# A minibinder for a CarD-like protein

The target is the CarD-like/TRCF RNAP-interacting domain-containing protein from Lachnospiraceae.

Target sequence: MFEIGDYIIYGNHGVCRVEDIGGLNIPGVDQSKKCYTLQPVFSKSSTLYTPVDNDKVVMRRVISNEEALELIEQIPDISLIGVENDKQREEAYKEALRHHDCKDWIKIIKTLYVRKQERLSQGKKLTFTDEKYLNIAKDCLFGELSIAMDMNREEVEDLISERLEEVNLV

Starting binder sequence: SMTLEEMIRDPLAFAAEQMGDDMFSDVVKLVLRLQKEGKLVLEILKEELKKEYPDTYDRFMASQ

Predicted starting complex, target first:
């Protein structure tokens, strides 16, 4: 059960703040059925409402500052996504995104940075699809880490880029 | 013949049963706005749902 003021990951909406918990103030609606009122932090999306017992959308607390620091230290050891062939590539990225987990987002970012360097060596850029998934993973990860570590997006991006450079992925 | 309570319940009950993040939110937001404007009537709700949230409207109508 989350509390008012908590920051959570709410499915594809990313980081949201819990603004209210309670019954909807609508005549004739059962006030004993509680809903979260959620405000996306980084998007211009309007307020969201979800039942507190919704089990069809990922809802979890943003990781702690300590957990974020540990995650960043683990970046060199996080494996790449194993893609069997180019036809399976997009599905592999989609599958990695399904659990809304920071390590999975890092796997995508690392995998696509390796692919970016490989394509650059051939005089090519990442495909539109590659850029799409790289941007999704970066937005998710940097959004959560900025809240977890109380840093702005640019500061988080610089920190992660430095770690990726240390392992020769950037 | 349909009471205001019944009109409100049907869209919210459907949205709650689906438990989809966008569908429930779409219906709740629209109901709250129409309530504030004094226009919470089923026919207006359906019209505004179709206008603002056509995918949610299509799913709601398919469930009827």
């Amino acid at each position: 059960m989350f509390e008012i003021g908590d920051y959570i990951i709410y499915g594809n909406h990313g980081v949201c703040r819990v603004e209210d918990i309670g019954g909807l103030n609508i005549p004739g609606v059962d006030q004993s059925k509680k809903c979260y009122t959620l405000q996306p932090v980084f998007s211009k999306s309007s307020t969201l409402y979800t039942p507190v017992d919704n089990d069809k959308v990922v809802m979890r607390r943003v990781i702690s500052n300590e957990e974020a620091l540990e995650l960043i230290e683990q970046i060199p050891d996080i494996s790449l996504i194993g893609v069997e062939n180019d036809k399976q590539r997009e599905e592999a990225y989609k599958e990695a995104l399904r659990h809304h987990d920071c390590k999975d987002w890092i796997k995508i970012i690392k995998t696509l940075y390796v692919r970016k360097q490989e394509r650059l060596s051939q005089g090519k850029k990442l495909t539109f699809t590659d850029e799409k998934y790289l941007n999704i993973a970066k937005d998710c990860l940097f959004g959560e880490l900025s809240i977890a570590m109380d840093m702005n997006r640019e500061e988080v991006e610089d920190l992660i880029s430095e770690r990726l450079e240390e392992v020769n992925l950037v | 013949s349909m009471t205001l309570e019944e009109m409100i319940r049907d869209p919210l009950a459907f949205a709650a049963e689906q438990m989809g993040d966008d569908m429930f939110s779409d219906v709740v937001k629209l109901v709250l706005r129409l309530q504030k404007e004094g226009k919470l009537v089923l026919e207006i709700l359906k019209e505004e749902l179709k206008k603002e949230y056509p995918d949610t409207y299509d799913r709601f109508m398919a469930s009827q």

Every structure and binding outcome described here comes from computational prediction, not from measurement.

## Helix 2 and the surface around target Tyr49

The first step, Asp22→Pro in the binder's helix 2, scores far below the starting design. Asp22 forms a hydrogen bond with target His13, whereas the variant has no reliable placement on the target. Proline's side chain cannot make that bond and may also distort the helix, so either effect could be responsible.

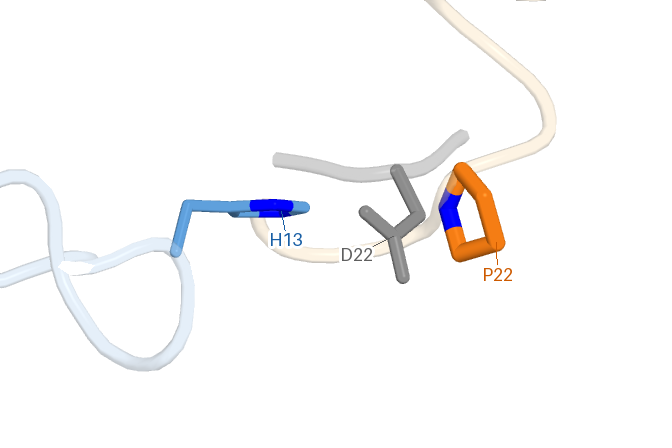
Asp22→Pro beside target His13, with the old side chain in gray, the new one in orange and the target in blue. Dashes in these pictures mark polar contacts in a single prediction; the discussion ignores those that don't recur across predictions.

Val28→Ala, further along helix 2, is predicted to be damaging. Valine rests against target Leu24 and Tyr49, and with alanine the modelled complex becomes uncertain. A lone methyl group is probably too small to fill the space between these hydrophobic side chains.

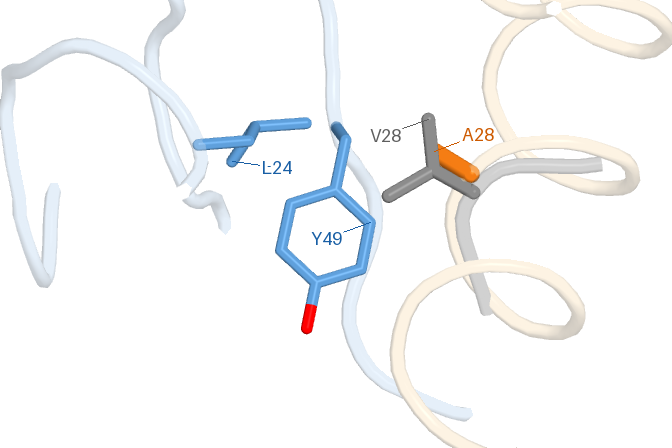
Val28→Ala with target Leu24 and Tyr49.

Lys29→Gln and Leu32→Phe, made together in helix 2, are predicted to be tolerated, scoring about level with the start, and are not carried forward. Glutamine trades lysine's hydrogen bond to target Ser46 for one to the Thr47 backbone and stays against Tyr49. Phenylalanine covers target Ile26 and Tyr49, as leucine does. Elsewhere, binder Arg9 reaches target Lys33, binder Glu5 nears the like-charged target Asp30, and binder Gln35 leaves target Pro27. Both replacements appear able to do much the same job as the originals.

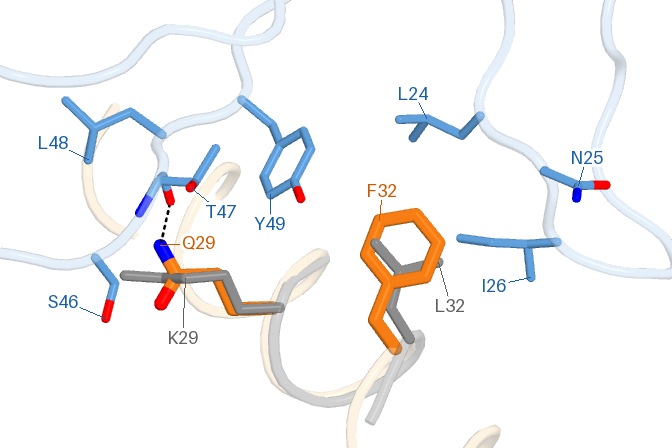
Lys29→Gln and Leu32→Phe among target residues including Ile26, Ser46, Thr47 and Tyr49.

With Val31→Arg in helix 2, the design scores below the start. Val31 lies against target Ile26, and the arginine variant finds no dependable binding arrangement. A long, charged side chain is likely a poor partner for this nonpolar part of the target loop.

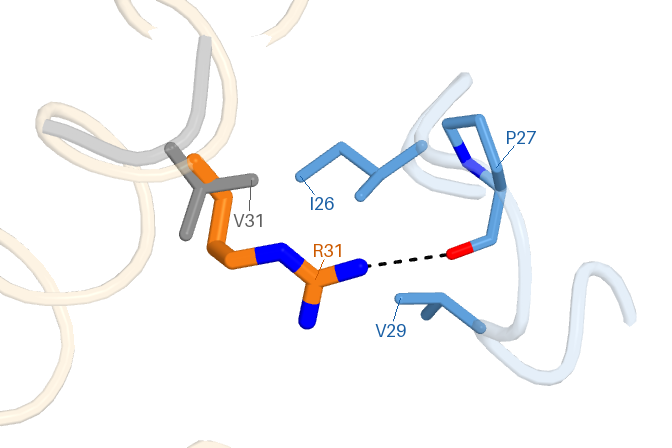
Val31→Arg near target Ile26, Pro27 and Val29.

The next helix 2 swap, Ser25→Asp, is predicted to be damaging. Serine touches target Leu48 and hydrogen bonds to the backbone of Tyr49, while the variant cannot be placed with confidence. This close to the target strand, a larger, charged group may lose surrounding water without finding good partners in return.

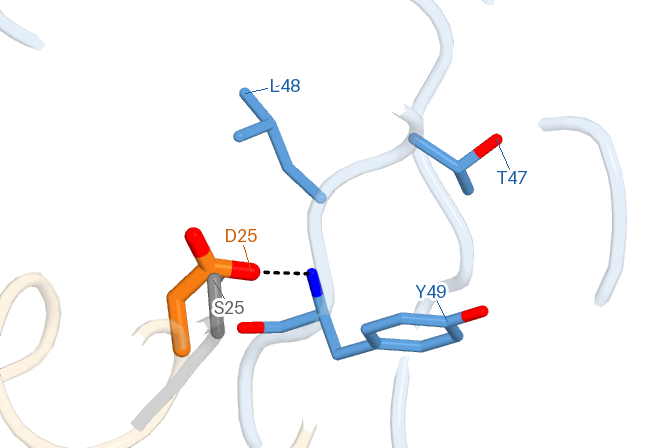
Ser25→Asp alongside target Thr47, Leu48 and Tyr49.

Pairing Leu12→Met in helix 1 with Leu32→Ala in helix 2 gives a design that scores below the start. Leu12 only grazes target Val29, but Leu32 sits against target Ile26 and Tyr49. The variant's contacts are uncertain. Lost hydrophobic bulk at position 32 is a plausible cause, although this step cannot separate the two swaps.

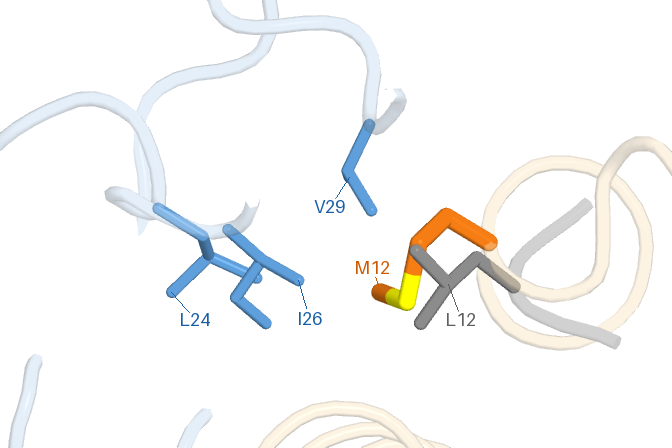
Leu12→Met with target Leu24, Ile26 and Val29.

Leu32→Trp on its own is predicted to be damaging. Leucine's contacts with target Ile26 and Tyr49 give way to a poorly defined complex. Since phenylalanine is tolerated here alongside Gln29, an aromatic ring seems acceptable, and the trouble may be the size or shape of tryptophan's double ring.

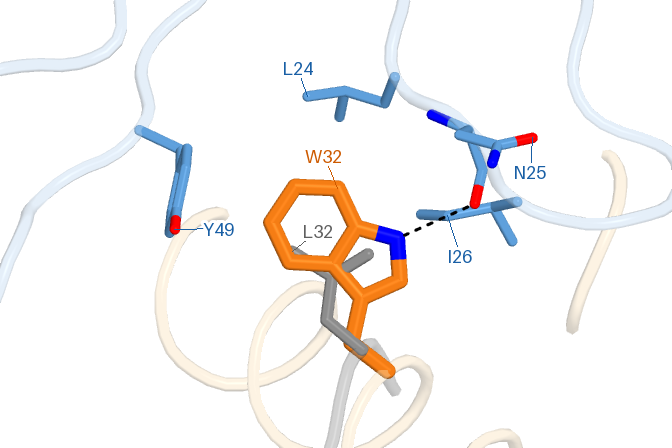
Leu32→Trp beside target Leu24, Asn25, Ile26 and Tyr49.

Val28→Asp scores far below the starting design. No trustworthy arrangement replaces the one in which valine meets target Leu24 and Tyr49. The penalty exceeds that of alanine, which suggests that putting a charge into this nonpolar patch costs more than leaving it underfilled.

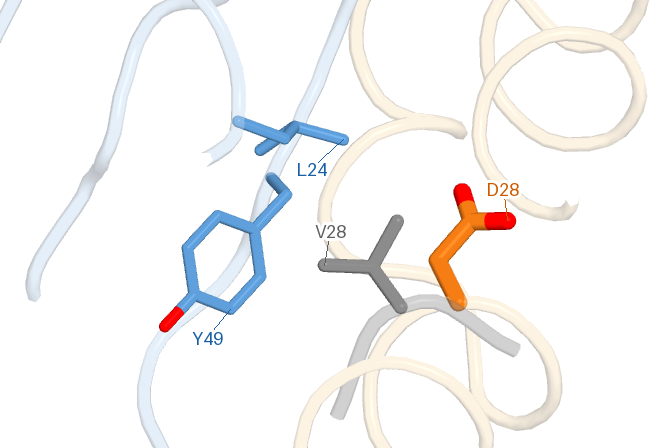
Val28→Asp by target Leu24 and Tyr49, with the variant superimposed on the earlier design's pose.

At the next step, Ser25→Phe is predicted to be severely damaging. The swap removes the hydroxyl suited to bonding with the backbone of target Tyr49, and the binder's position becomes unclear. Taken with the aspartate result, this points to a tight spot beside target Leu48 that prefers a small, neutral, polar residue.

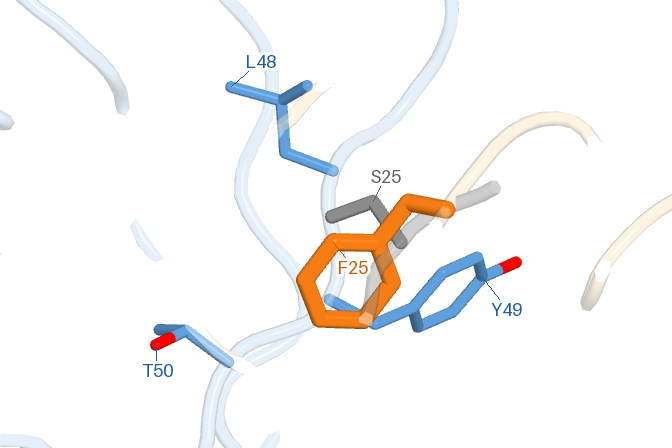
Ser25→Phe against target Leu48, Tyr49 and Thr50.

A design carrying Phe24→Leu in helix 2 scores below the start. The phenyl ring nestles among target Cys35, Tyr49, Thr50 and Pro51, whereas the leucine variant has no well-supported fit. Being hydrophobic is apparently not enough here, and the ring's broad, flat face may be needed to span the patch.

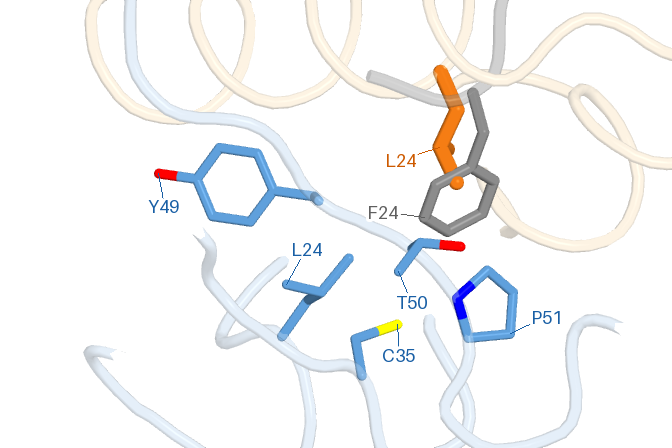
Phe24→Leu amid target Leu24, Cys35, Tyr49, Thr50 and Pro51.

## Helix 1 and the flanks of the site

Glu5→Phe in helix 1 and Asp21→Arg in helix 2 are together predicted to be damaging. In the starting design, Glu5 touches target Gly28, and Asp21 lies against target Tyr10 and Val57. Both swaps add bulk and remove a negative charge, but the resulting complex is too uncertain to show which one matters.

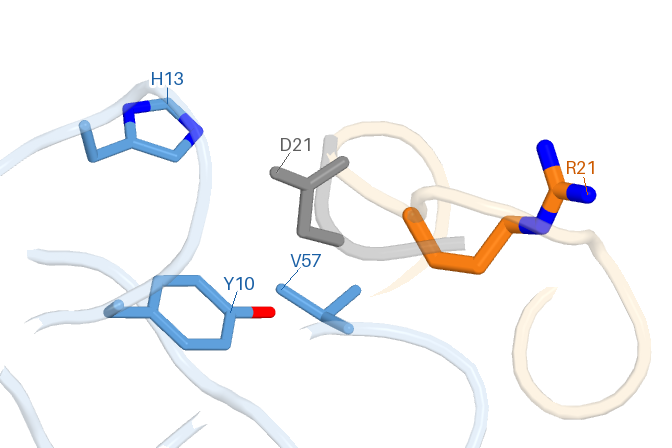
Asp21→Arg near target Tyr10, His13 and Val57.

The helix 1 pair Leu12→Glu and Glu17→Met scores below the start. The original residues make only glancing contact, Leu12 with target Val29 and Glu17 with target Lys56, and the variant does not settle convincingly on the target. Such light contacts explain little. Rearranging charged and nonpolar residues may instead disturb how the helix sits within the binder.

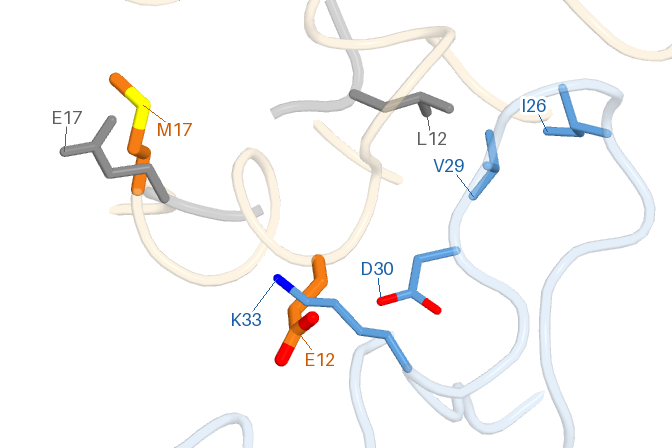
Leu12→Glu and Glu17→Met overlaid on the earlier design's pose, with target Ile26, Val29, Asp30 and Lys33.

Asp10→Glu, also in helix 1, is predicted to be strongly advantageous. Neither residue holds a consistent contact with the target, and the swap only lengthens the side chain by one methylene group. Other contacts shift, however: binder Glu5 and Ile8 now meet target Pro27 as binder Gln35 leaves it, and binder Phe24 reaches target Leu24. The effect seems indirect, perhaps a reseating of helix 1 against the target loop. This becomes the best design so far, and Glu10 is carried forward.

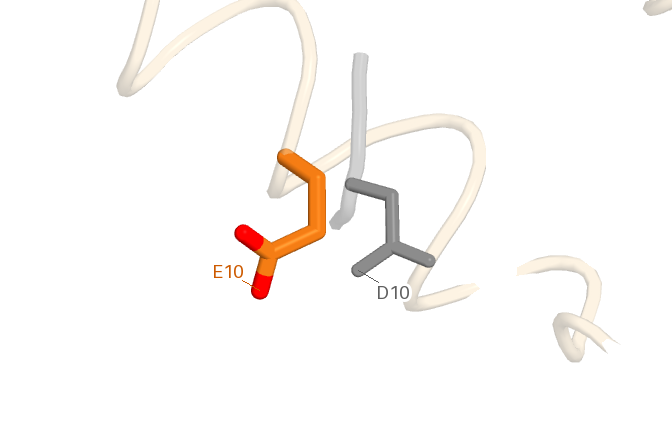
Asp10→Glu, with no target residue near enough to be drawn.

## Around the target loop at Pro27

Glu5→Asn in helix 1, combined with Leu40→Phe in a binder loop, scores far below the best design so far. Before the swaps, Glu5 lies along target Pro27 and Gly28, and Leu40 also touches Pro27. Afterwards the binding geometry is unresolved. The pair may spoil the fit around this proline, though neither swap can be blamed alone.

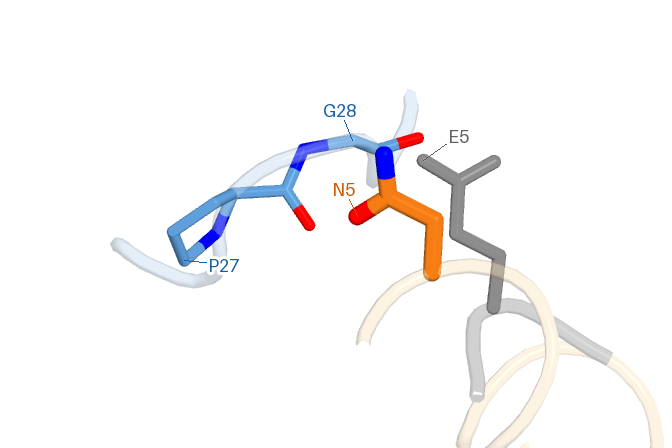
Glu5→Asn next to target Pro27 and Gly28.

The combination of Arg9→Gln in helix 1 and Lys29→Asp in helix 2 is predicted to be damaging. Glutamine makes fuller contact with target Gly28 than arginine does. Aspartate stays against target Tyr49 but lacks lysine's hydrogen bonds to target Ser46 and the Thr47 backbone, and binder Ile8 parts from target Ile26. These losses probably outweigh the gain, as a short carboxylate cannot donate hydrogen bonds the way lysine can.

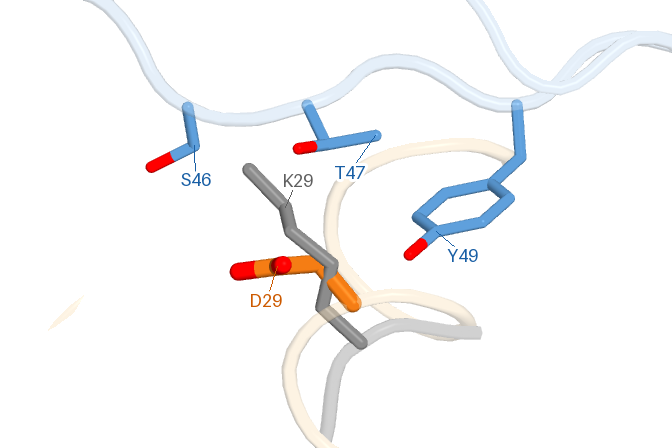
Lys29→Asp with target Ser46, Thr47 and Tyr49.

The single swap Leu40→Ser scores far below the best design so far. Leucine offers a nonpolar surface to the ring of target Pro27, and with small, polar serine no credible complex emerges. This loop residue appears to matter in its own right, whether by covering the proline or by supporting the binder's fold.

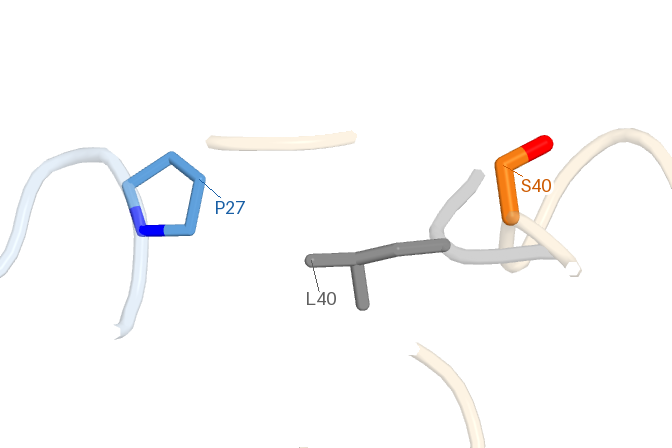
Leu40→Ser beside target Pro27.

Lys29→Gly with Gln35→Phe, both in helix 2, is predicted to be strongly damaging. Glycine loses the hydrogen bonds to target Ser46 and Thr47 and hardly reaches Tyr49. Phenylalanine contacts target Ile26 and Pro27 but gives up glutamine's hydrogen bond to the Asn25 backbone. Binder Leu4 and Leu12 gain contact with target Ile26 and Leu24 respectively, while the contacts gained with Glu10 disappear. The new hydrophobic contacts seem not to repay these losses, and glycine may also loosen the helix.

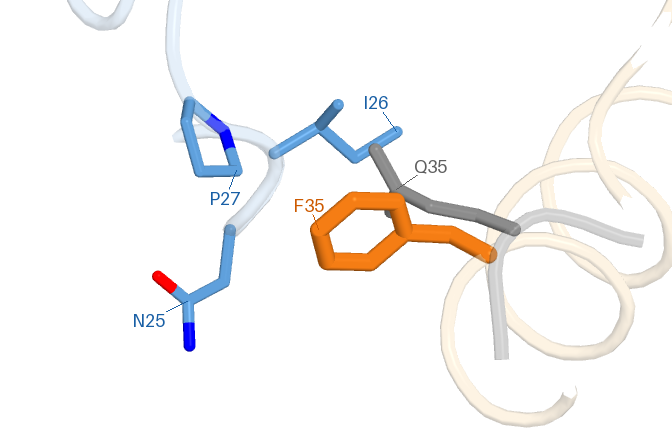
Gln35→Phe by target Asn25, Ile26 and Pro27.

## The binder's periphery and the start of helix 2

Pro11→Ile in helix 1, together with Val41→Thr in the binder loop, scores above the best design so far. Neither position keeps a regular contact with the target before or after, so the contacts do not explain the result. Replacing proline may steady the helix, and threonine may suit a loop, but their contributions cannot be told apart. Both are carried forward with Glu10.

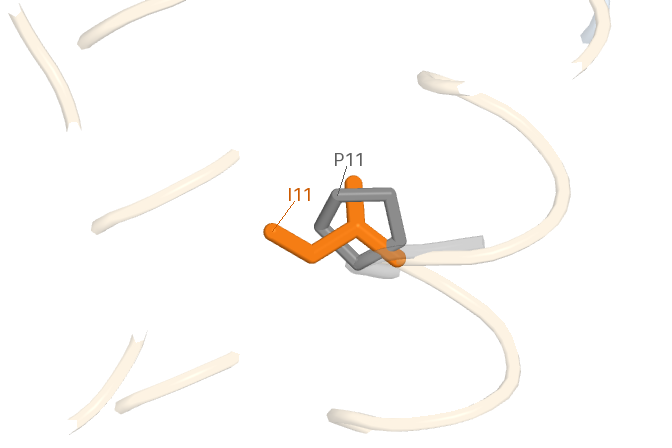
Pro11→Ile, with no target residue within drawing range.

Asp21→Pro, at the start of helix 2, is predicted to be advantageous and is kept. In the best design so far, Asp21 no longer has a consistent target contact, whereas proline rests against target Lys56 and Val57. The backbone of binder Ala16 gains a hydrogen bond to target Lys56, although binder Phe24 loses target Leu24 and binder Ser25 loses target Leu48. Proline often fits well where a helix begins, and its compact, nonpolar ring may suit this surface. The contrast with Asp22→Pro shows how much the exact position matters.

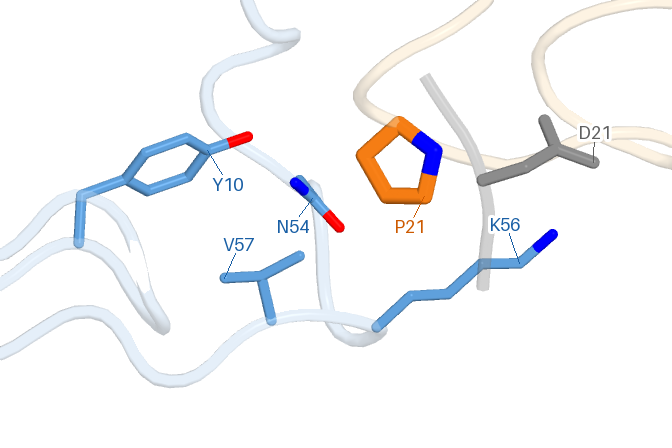
Asp21→Pro with target Tyr10, Asn54, Lys56 and Val57, the old binder superimposed on the new pose.

## The whole interface

The best design overall carries Asp10→Glu, Pro11→Ile, Asp21→Pro and Val41→Thr. It scores far above the start, and its interface is predicted with confidence.

Final binder sequence: SMTLEEMIREILAFAAEQMGPDMFSDVVKLVLRLQKEGKLTLEILKEELKKEYPDTYDRFMASQ

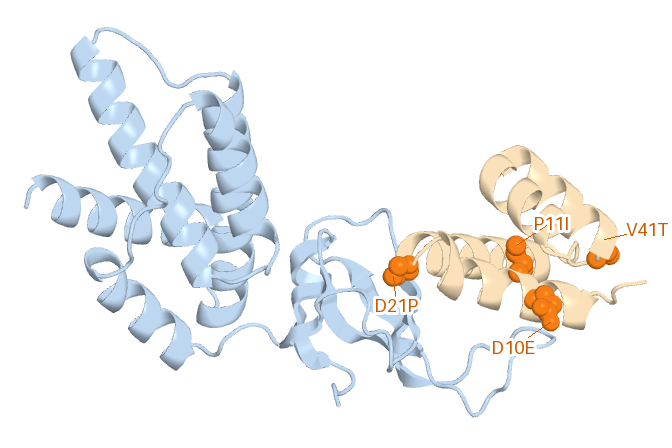
The final complex, with the target in pale blue, the binder in pale orange and the side chains that differ from the start as orange spheres.

The predictions favor a binder whose helix 2 lays a closely fitted hydrophobic face across target Tyr49, Leu24 and Ile26. That means an aromatic ring at binder position 24, valines at 28 and 31, and leucine or possibly phenylalanine at 32. Polar binder residues border this face: Asp22 bonds to target His13, a small Ser25 to the Tyr49 backbone, a long donor such as lysine or glutamine at 29 to the Thr47 backbone, and Gln35 to the Asn25 backbone.

On the flanks, the predictions favor binder Glu5, Ile8 and a nonpolar Leu40 around target Pro27, and binder Pro21 against target Lys56 and Val57. Away from direct contact, they favor Glu10 and the pair Ile11 and Thr41.

They argue against aspartate at binder positions 25 and 28, arginine at 31, proline at 22, oversized rings at 25 and 32, and smaller side chains at 24, 28 and 40. Removing the hydrogen bond donor at 29 also looks unfavorable, though that evidence comes only from paired swaps.